Substitutions in a nanobody directed at ribosomal-protein-serine acetyltransferase

The target was ribosomal-protein-serine acetyltransferase from Gammaproteobacteria.

Target sequence: MTETIKVSESLELHAVAESHVTPLYQLICKNKTWLQQSLNWPQFVQSEEDTRKTVQGNVMLHQRGYAKMFMIFKEDELIGVISFNRIEPLNKTAEIGYWLDESHPGAGDHFSGAAGIDSSLRSVW

Starting nanobody, numbered sequentially like the target: QVQLAESGGGLVQAGGSLRLSCAASGRIPSDALMGWFRQAPGKERDFVAGIKFADGKTYYADSVKGRFTITRDNYKNTLYLQMDSLKPEDTAVYYCKGDTRGNSYVNSDVVWGQGTLVTVSS

Predicted structure:
Amino acid sequence: MTETIKVSESLELHAVAESHVTPLYQLICKNKTWLQQSLNWPQFVQSEEDTRKTVQGNVMLHQRGYAKMFMIFKEDELIGVISFNRIEPLNKTAEIGYWLDESHPGAGDHFSGAAGIDSSLRSVW
Amino acid sequence: QVQLAESGGGLVQAGGSLRLSCAASGRIPSDALMGWFRQAPGKERDFVAGIKFADGKTYYADSVKGRFTITRDNYKNTLYLQMDSLKPEDTAVYYCKGDTRGNSYVNSDVVWGQGTLVTVSS
């Protein structure tokens, strides 16, 4: 089964998997205009195959611990992405980034300050 | 650290052509996202064209498709933008941009060149 981290009663993180390609591509397309305002990578997402290649690469990175990419689910709905990059296990540091579907802004409160999130995310390294 | 330097800008008549170059001084990762952006006076920087180094796939803004071509020369460590059928609306400062961490789908690790001015007169 996919690695899962429970953030709250309604929010879970699911480790990136091939089954996420289609819904992730659709989510990116829905949010592309505002994502492009501050990020470079959305310009490189122009077909589902672009997302498939990125997902497949991140599955390998996740398995090896170099980077960890998680899909953010609200119940059964994919609503965002959170990734831990440049993971340094000896120092227990990582670069963390996330974004949420523009129609779900309240979910962000769980990632910015909740003590339970911090505890749950320690398993990343 | 990678540094980027653009060249090839100048004044050209509408319908003409220019070729921009972006020379890198340093190692560009094999999975980098490289590209060109432009900024017209009073406007924000807009995406023009990109190339994904991992597989060589190219990407274009709708406004330049069929007129502009992005290419890469690994031997010279240089990125090119061939601009054909130029219009006055293409007048802008053109910037080369590199991103060495865009594969995360959450972050970018960006370096910019200093820009080169392209002016297209009618």

All structures and effects on binding described here were computed by a prediction model, and none was measured in a laboratory.

Step 1 introduced p.Gly102Met + p.Tyr105Ile into the binder's CDR3. Gly102 had grazed target Trp41, while Tyr105 had filled a pocket lined by target Leu24, Ile28, Trp41, Val45, Thr51, Thr54 and Met69 and hydrogen-bonded to Thr51. The predicted result was a large loss of binding relative to the starting design. The variant could not be placed reliably on the target, so no contacts were available to explain the loss.

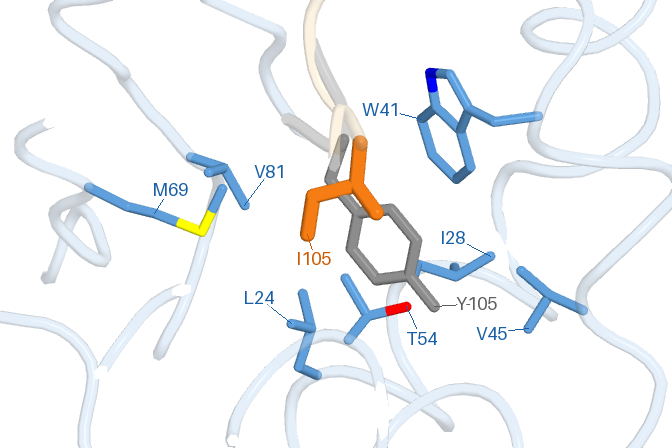
Binder p.Tyr105Ile among target Leu24, Ile28, Trp41 and Met69, with the old side chain gray, the new one orange and the target's residues blue. The close-ups each come from a single predicted structure, whose polar contacts are dashed; the text follows the consensus of the predictions, so the two can differ.

Step 2 made p.Val106Arg in CDR3, where the valine had rested on target Val81, Ile82, Ser83, Gly97 and Tyr98. The substitution was predicted to be unfavorable for binding. Arginine reached target Asn85 and made a backbone hydrogen bond to Trp41, but kept only Gly97 of the former neighbors. This strand surface probably suited a compact side chain better than a long, charged one.

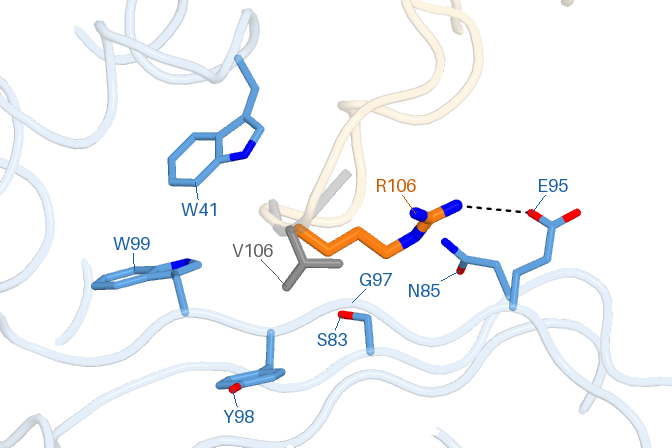
Binder p.Val106Arg with target Trp41, Ser83, Asn85 and Gly97.

Step 3 combined p.Leu33Tyr + p.Tyr105Ile. Binder Leu33, in CDR1, had lain against target Trp41 and Phe44, and Tyr105 had occupied its pocket. Predicted affinity turned out lower. Tyr33 kept the same partners, whereas Ile105 touched target Val81 but lost Leu24, Ile28, Val45 and Thr51. An underfilled pocket was a plausible cause, although neither substitution was isolated.

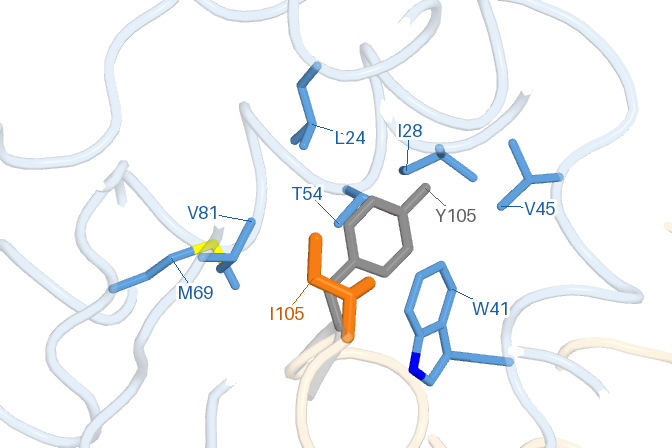
Binder p.Tyr105Ile with target Leu24, Ile28, Trp41, Thr54 and Val81.

Step 4 tested p.Gly50Lys + p.Arg101Met. Binder Gly50, in CDR2, had brushed target Phe44, and Arg101, in CDR3, had leaned on the like-charged target Arg86. Given this pair, the model expected greatly diminished binding. It found no dependable binding arrangement, leaving the cause unresolved.

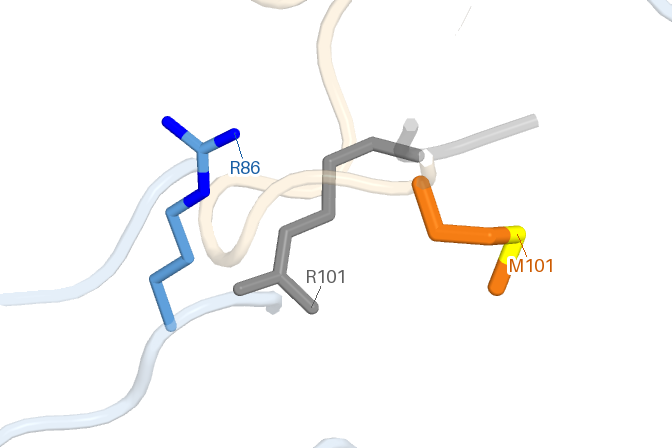
Binder p.Arg101Met beside target Arg86, with the variant superimposed on the earlier design's pose.

Step 5 made p.Ile51Arg at a CDR2 position that had only marginal contact with target Phe44. The prediction showed looser binding. Arginine remained equally marginal, but binder Asp55 lost its salt bridge to target Lys53, and binder Tyr59 shifted from target Asp50 toward Gln43. The cost appeared to be indirect, through disturbance of the neighboring CDR2 contacts.

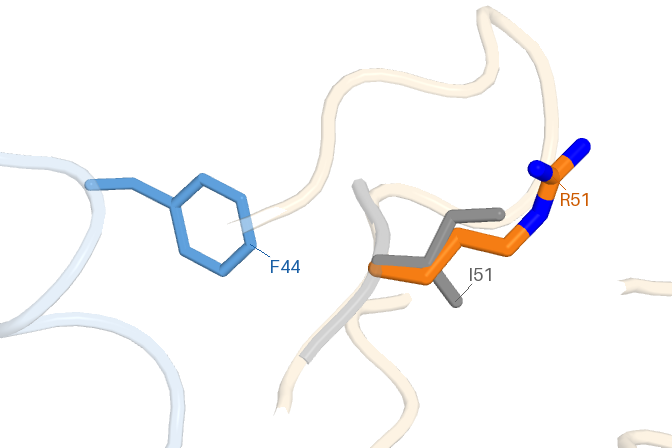
Binder p.Ile51Arg near target Phe44, with the old binder superimposed on the new pose.

Step 6 made p.Lys52Arg in CDR2, where the lysine had rested against target Phe44. The computed verdict was an improved binder, and it became the best design so far. Arg52 formed a salt bridge with target Asp50 and lay against Lys53, while binder Asp55 exchanged its salt bridge to Lys53 for simple packing. The broad guanidinium group probably reached the aspartate more readily in this setting.

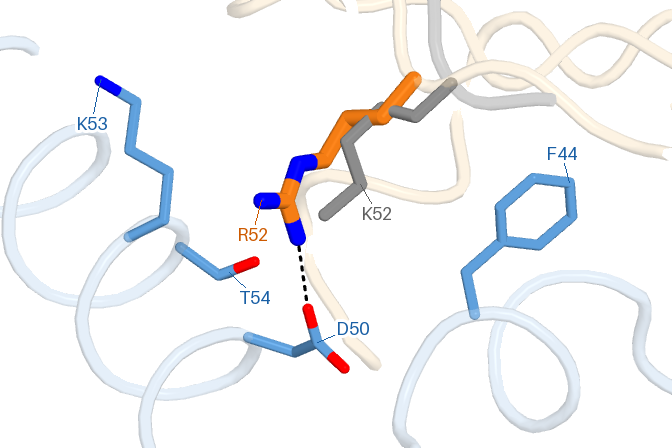
Binder p.Lys52Arg with target Phe44, Asp50, Lys53 and Thr54.

Step 7 introduced p.Arg101His + p.Val106Thr. Binder Arg101, still beside target Arg86, had by then formed a salt bridge with Glu95, and Val106 had sat on the target's strands. The predicted result was a large loss against the best design so far. His101 touched target Asn85 and Arg86 but lacked the salt bridge, while Thr106 kept most strand contacts and hydrogen-bonded to target Ser83. Losing the charge pair may have contributed, as may the broken hydrogen bond between binder Tyr59 and target Asp50.

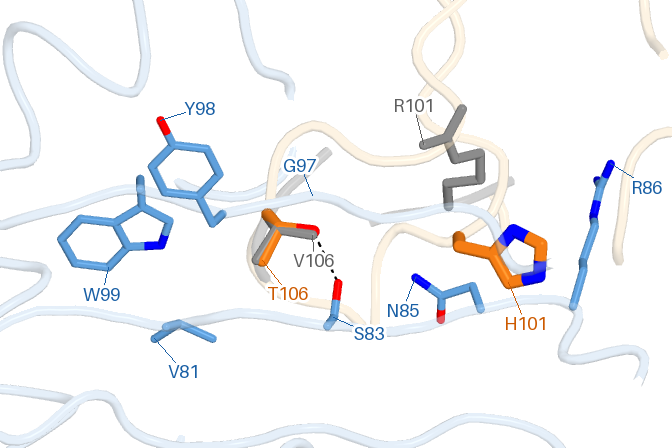
Binder p.Arg101His + p.Val106Thr with target Val81, Ser83, Asn85 and Arg86.

Step 8 tested p.Arg101Pro + p.Asp109Asn in CDR3. These binder residues had formed salt bridges with target Glu95 and Arg86, respectively. The pair was computed to be unfavorable for binding. Neither replacement held a lasting contact, and binder Ser108 lost its hold on target Leu39 and Asn40. Removing the charges and stiffening the loop with proline were both possible causes.

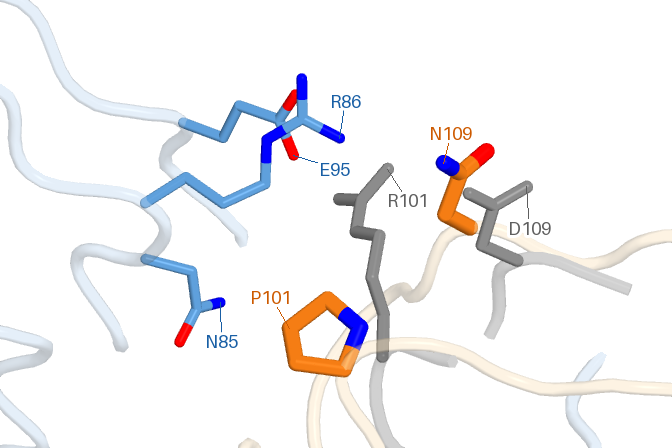
Binder p.Arg101Pro + p.Asp109Asn with target Asn85, Arg86 and Glu95.

Step 9 made p.Tyr105Phe, removing the hydroxyl from a binder residue that had hydrogen-bonded to target Thr51 and Thr54. Modelled affinity turned out lower. The ring kept most of its pocket contacts, but both threonine hydrogen bonds disappeared, as did the backbone bond from binder Ser104 to target Ser83. This single change suggested that the largely hydrophobic pocket also needed a polar tip on the ring.

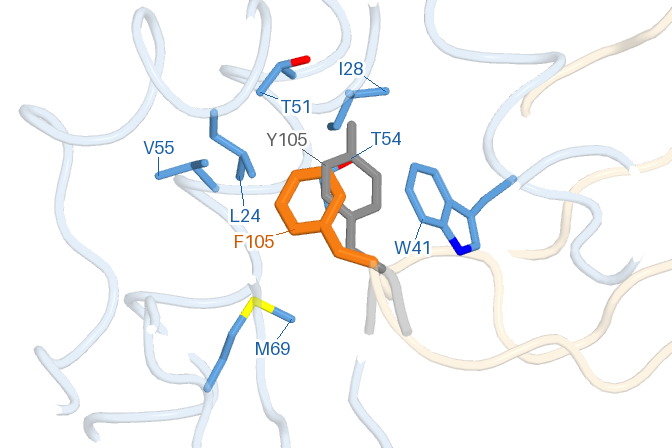
Binder p.Tyr105Phe with target Leu24, Ile28, Trp41, Thr51 and Thr54.

Step 10 combined p.Thr100Tyr + p.Ser108Tyr in CDR3. Binder Thr100 had skimmed target Arg86, and Ser108 had touched target Leu39 and hydrogen-bonded to the Asn40 backbone. The model expected diminished binding. Tyr100 found no stable partner, while Tyr108 moved to target Asn85, Glu95, Ile96 and Gly97. The binder shifted and its Arg52 lost the salt bridge to target Asp50, suggesting that the added bulk did not fit the earlier orientation.

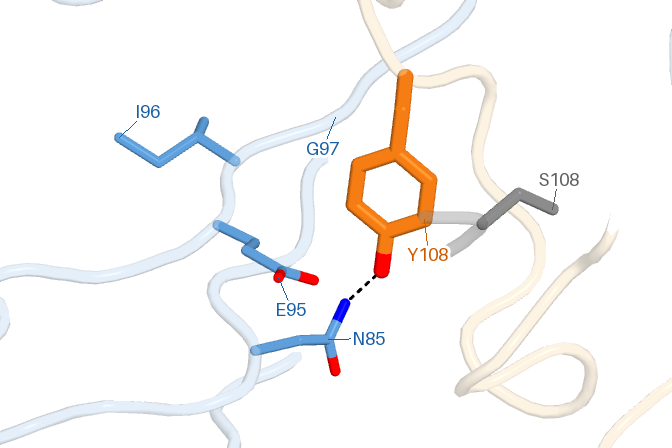
Binder p.Ser108Tyr with target Asn85, Glu95, Ile96 and Gly97, the old binder superimposed on the new pose.

Step 11 introduced p.Lys97Ser + p.Asn103Tyr in CDR3. Binder Lys97 had hydrogen-bonded to target Asn40, and Asn103 had made a backbone hydrogen bond to target Asn58. The prediction showed tighter binding, and both substitutions were carried forward. Tyr103 kept the backbone bond and added contact with target Leu61. Ser97 scarcely reached target Asn40, which binder Phe37 and Val110 now touched. The added packing may have outweighed the lost polar contacts, including the salt bridge from binder Asp109 to target Arg86, but the two substitutions were not separated.

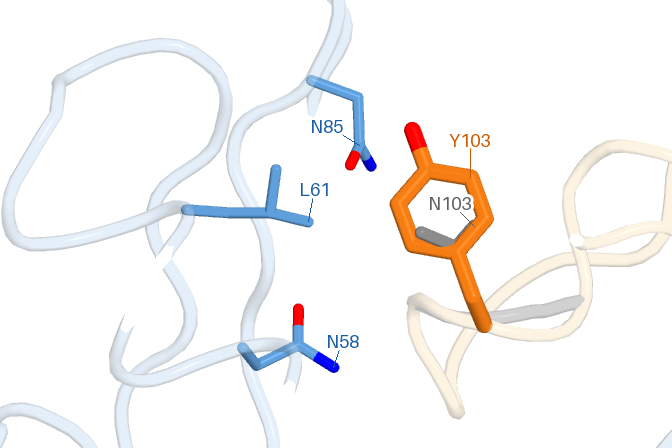
Binder p.Asn103Tyr with target Asn58, Leu61 and Asn85.

Step 12 made p.Asn107Ser at a CDR3 position in faint contact with target Leu39, Trp41 and Gly97. The computed verdict was a roughly equivalent binder, and the substitution was not kept. Serine still only brushed target Leu39 and Trp41, consistent with a side chain that contributed little either way.

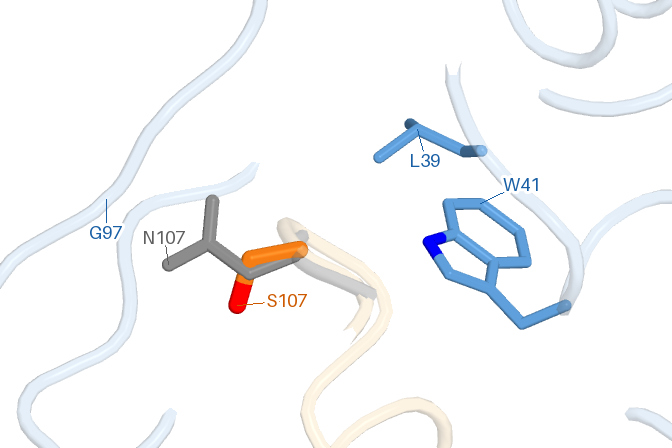
Binder p.Asn107Ser with target Leu39, Trp41 and Gly97.

Step 13 tested p.Arg52Lys + p.Tyr105Phe. Binder Arg52 had paired with target Asp50, and Tyr105 had bonded to the pocket's threonines. The predicted result was a large loss relative to the best design so far. Lys52 made only glancing contacts, and Phe105 again lacked the threonine hydrogen bonds. The missing hydroxyl probably contributed, as in step 9, while the share of the lysine was unclear.

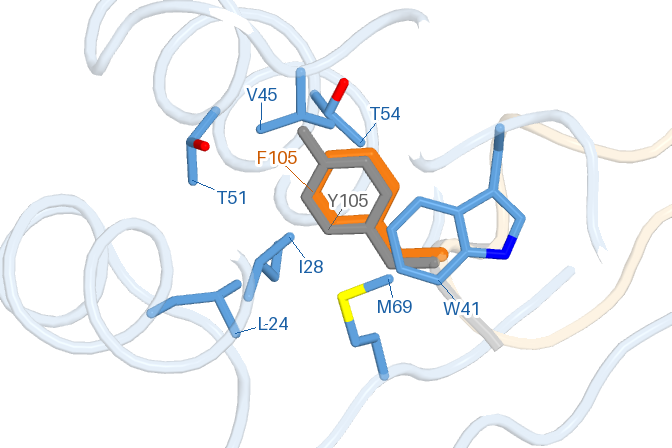
Binder p.Tyr105Phe with target Trp41, Val45, Thr51, Thr54 and Met69.

Step 14 combined p.Leu33Trp + p.Asp55Trp. Binder Leu33 had contacted target Trp41 and Phe44, and Asp55, in CDR2, had lain against target Lys53. The pair was predicted to be strongly unfavorable for binding. Both tryptophans kept those partners, and Trp33 added target Asn40, but binder Arg52 lost target Asp50 and Lys53. The large rings may have crowded their neighbors.

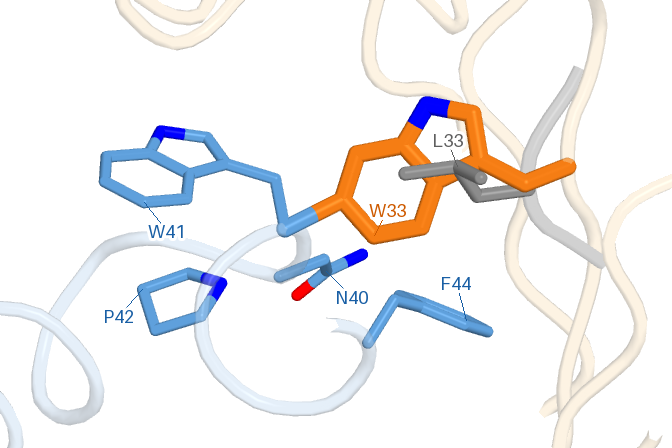
Binder p.Leu33Trp with target Asn40, Trp41, Pro42 and Phe44.

Step 15 made p.Leu33Gly, removing the binder side chain that had met target Trp41 and Phe44. Predicted affinity turned out much lower. Glycine hardly reached target Asn40 and Phe44, the binder changed position, and its framework residue Phe47 lost target Phe44. Leucine probably steadied the complex by covering the two aromatic rings.

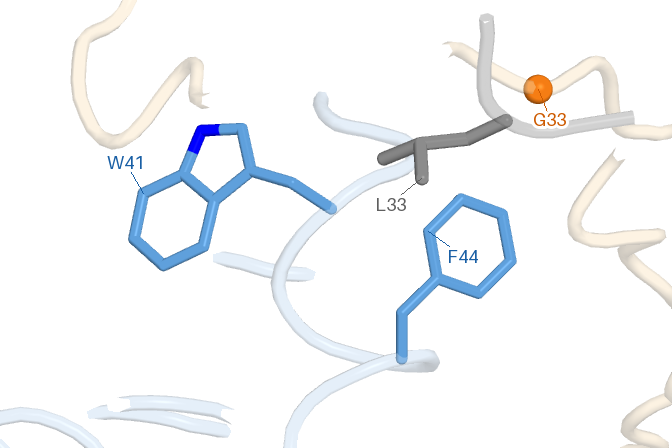
Binder p.Leu33Gly with target Trp41 and Phe44.

Step 16 introduced p.Arg52Lys + p.Val106Thr. Binder Arg52 had contacted target Asp50 and Lys53, and Val106 had rested on the strands around target Ser83. The model expected improved binding, and this variant became the best design so far. Lys52 gave up the salt bridge, while Thr106 kept the strand packing, added target Trp99 and hydrogen-bonded to Ser83. Threonine plausibly offered valine's shape with a useful hydroxyl. However, each substitution had also appeared in a losing pair (steps 7 and 13), so the benefit could not be assigned to either alone.

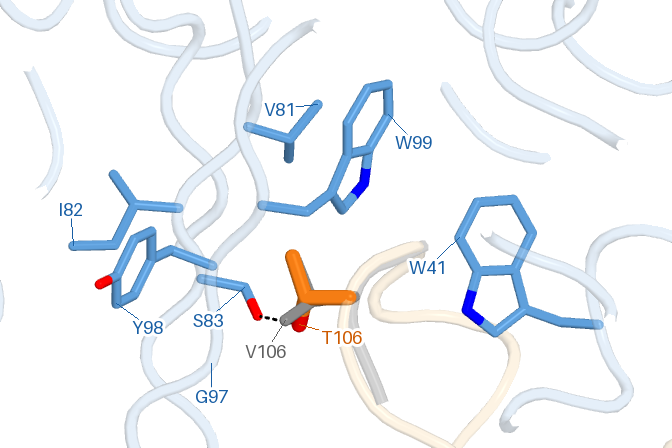
Binder p.Val106Thr with target Val81, Ile82, Ser83, Tyr98 and Trp99.

Step 17 tested p.Tyr59Phe + p.Tyr105His. Binder Tyr59, in CDR2, had lain against target Phe44 and Gln46 and hydrogen-bonded to Asp50, while Tyr105 had filled its pocket. The prediction showed much looser binding. Phe59 lost target Asp50, as did binder Lys57, and His105 retained only target Trp41, Thr54 and the backbone bond to Trp99. The missing hydroxyl and the smaller, more polar ring probably weakened separate parts of the interface.

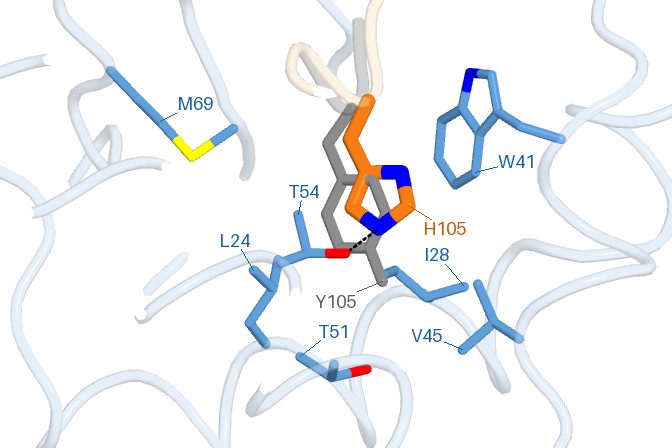
Binder p.Tyr105His with target Leu24, Ile28, Trp41, Thr51 and Thr54.

Step 18 introduced p.Tyr59Asn + p.Tyr105Trp, replacing the binder tyrosines that had hydrogen-bonded to target Asp50 and to target Thr51 and Thr54, respectively. The computed verdict was a greatly impaired binder. Asn59 left its former partners for target Gln43, and binder Lys57 again lost target Asp50. Trp105 filled much of the pocket but lacked target Met69 and the threonine hydrogen bonds, suggesting that bulk alone could not replace tyrosine.

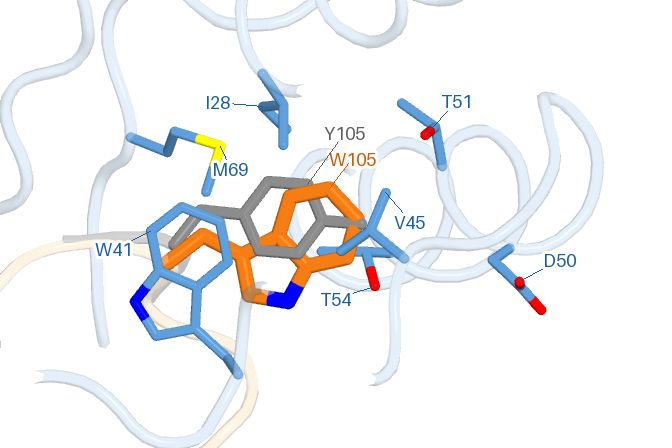
Binder p.Tyr105Trp with target Ile28, Trp41, Thr51, Thr54 and Met69.

The best design overall came from step 16 and carried p.Lys97Ser + p.Asn103Tyr + p.Val106Thr, position 52 having returned to lysine. It was predicted to bind far better than the starting nanobody, with a confidently modelled interface.

Final sequence: QVQLAESGGGLVQAGGSLRLSCAASGRIPSDALMGWFRQAPGKERDFVAGIKFADGKTYYADSVKGRFTITRDNYKNTLYLQMDSLKPEDTAVYYCSGDTRGYSYTNSDVVWGQGTLVTVSS

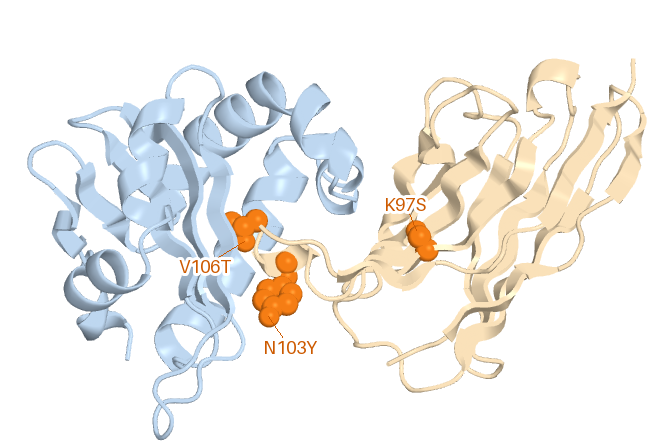
The final complex, with the target pale blue, the binder pale orange and the side chains that differ from the start shown as orange spheres.

Against this target, the predictions favored tyrosine at binder position 105, with its ring in the pocket around target Leu24, Ile28, Trp41 and Met69 and its hydroxyl bonded to Thr51 and Thr54. They also favored a medium-sized hydrophobic residue, leucine, at position 33 over target Trp41 and Phe44, and a compact, branched residue at 106 beside target Ser83. In CDR2, the preferred design placed binder Tyr59 and Lys57 against target Asp50 and binder Asp55 against target Lys53, while either lysine or arginine served at 52, depending on the other substitutions. On evidence from paired changes only, the predictions favored binder Arg101 near target Glu95, Tyr103 on target Leu61, and small residues at 97 and 108 near target Asn40. They argued against replacing Tyr105, removing the side chain at 33 or placing arginine at 51 or 106, and less directly against large rings at 33, 55, 100 and 108.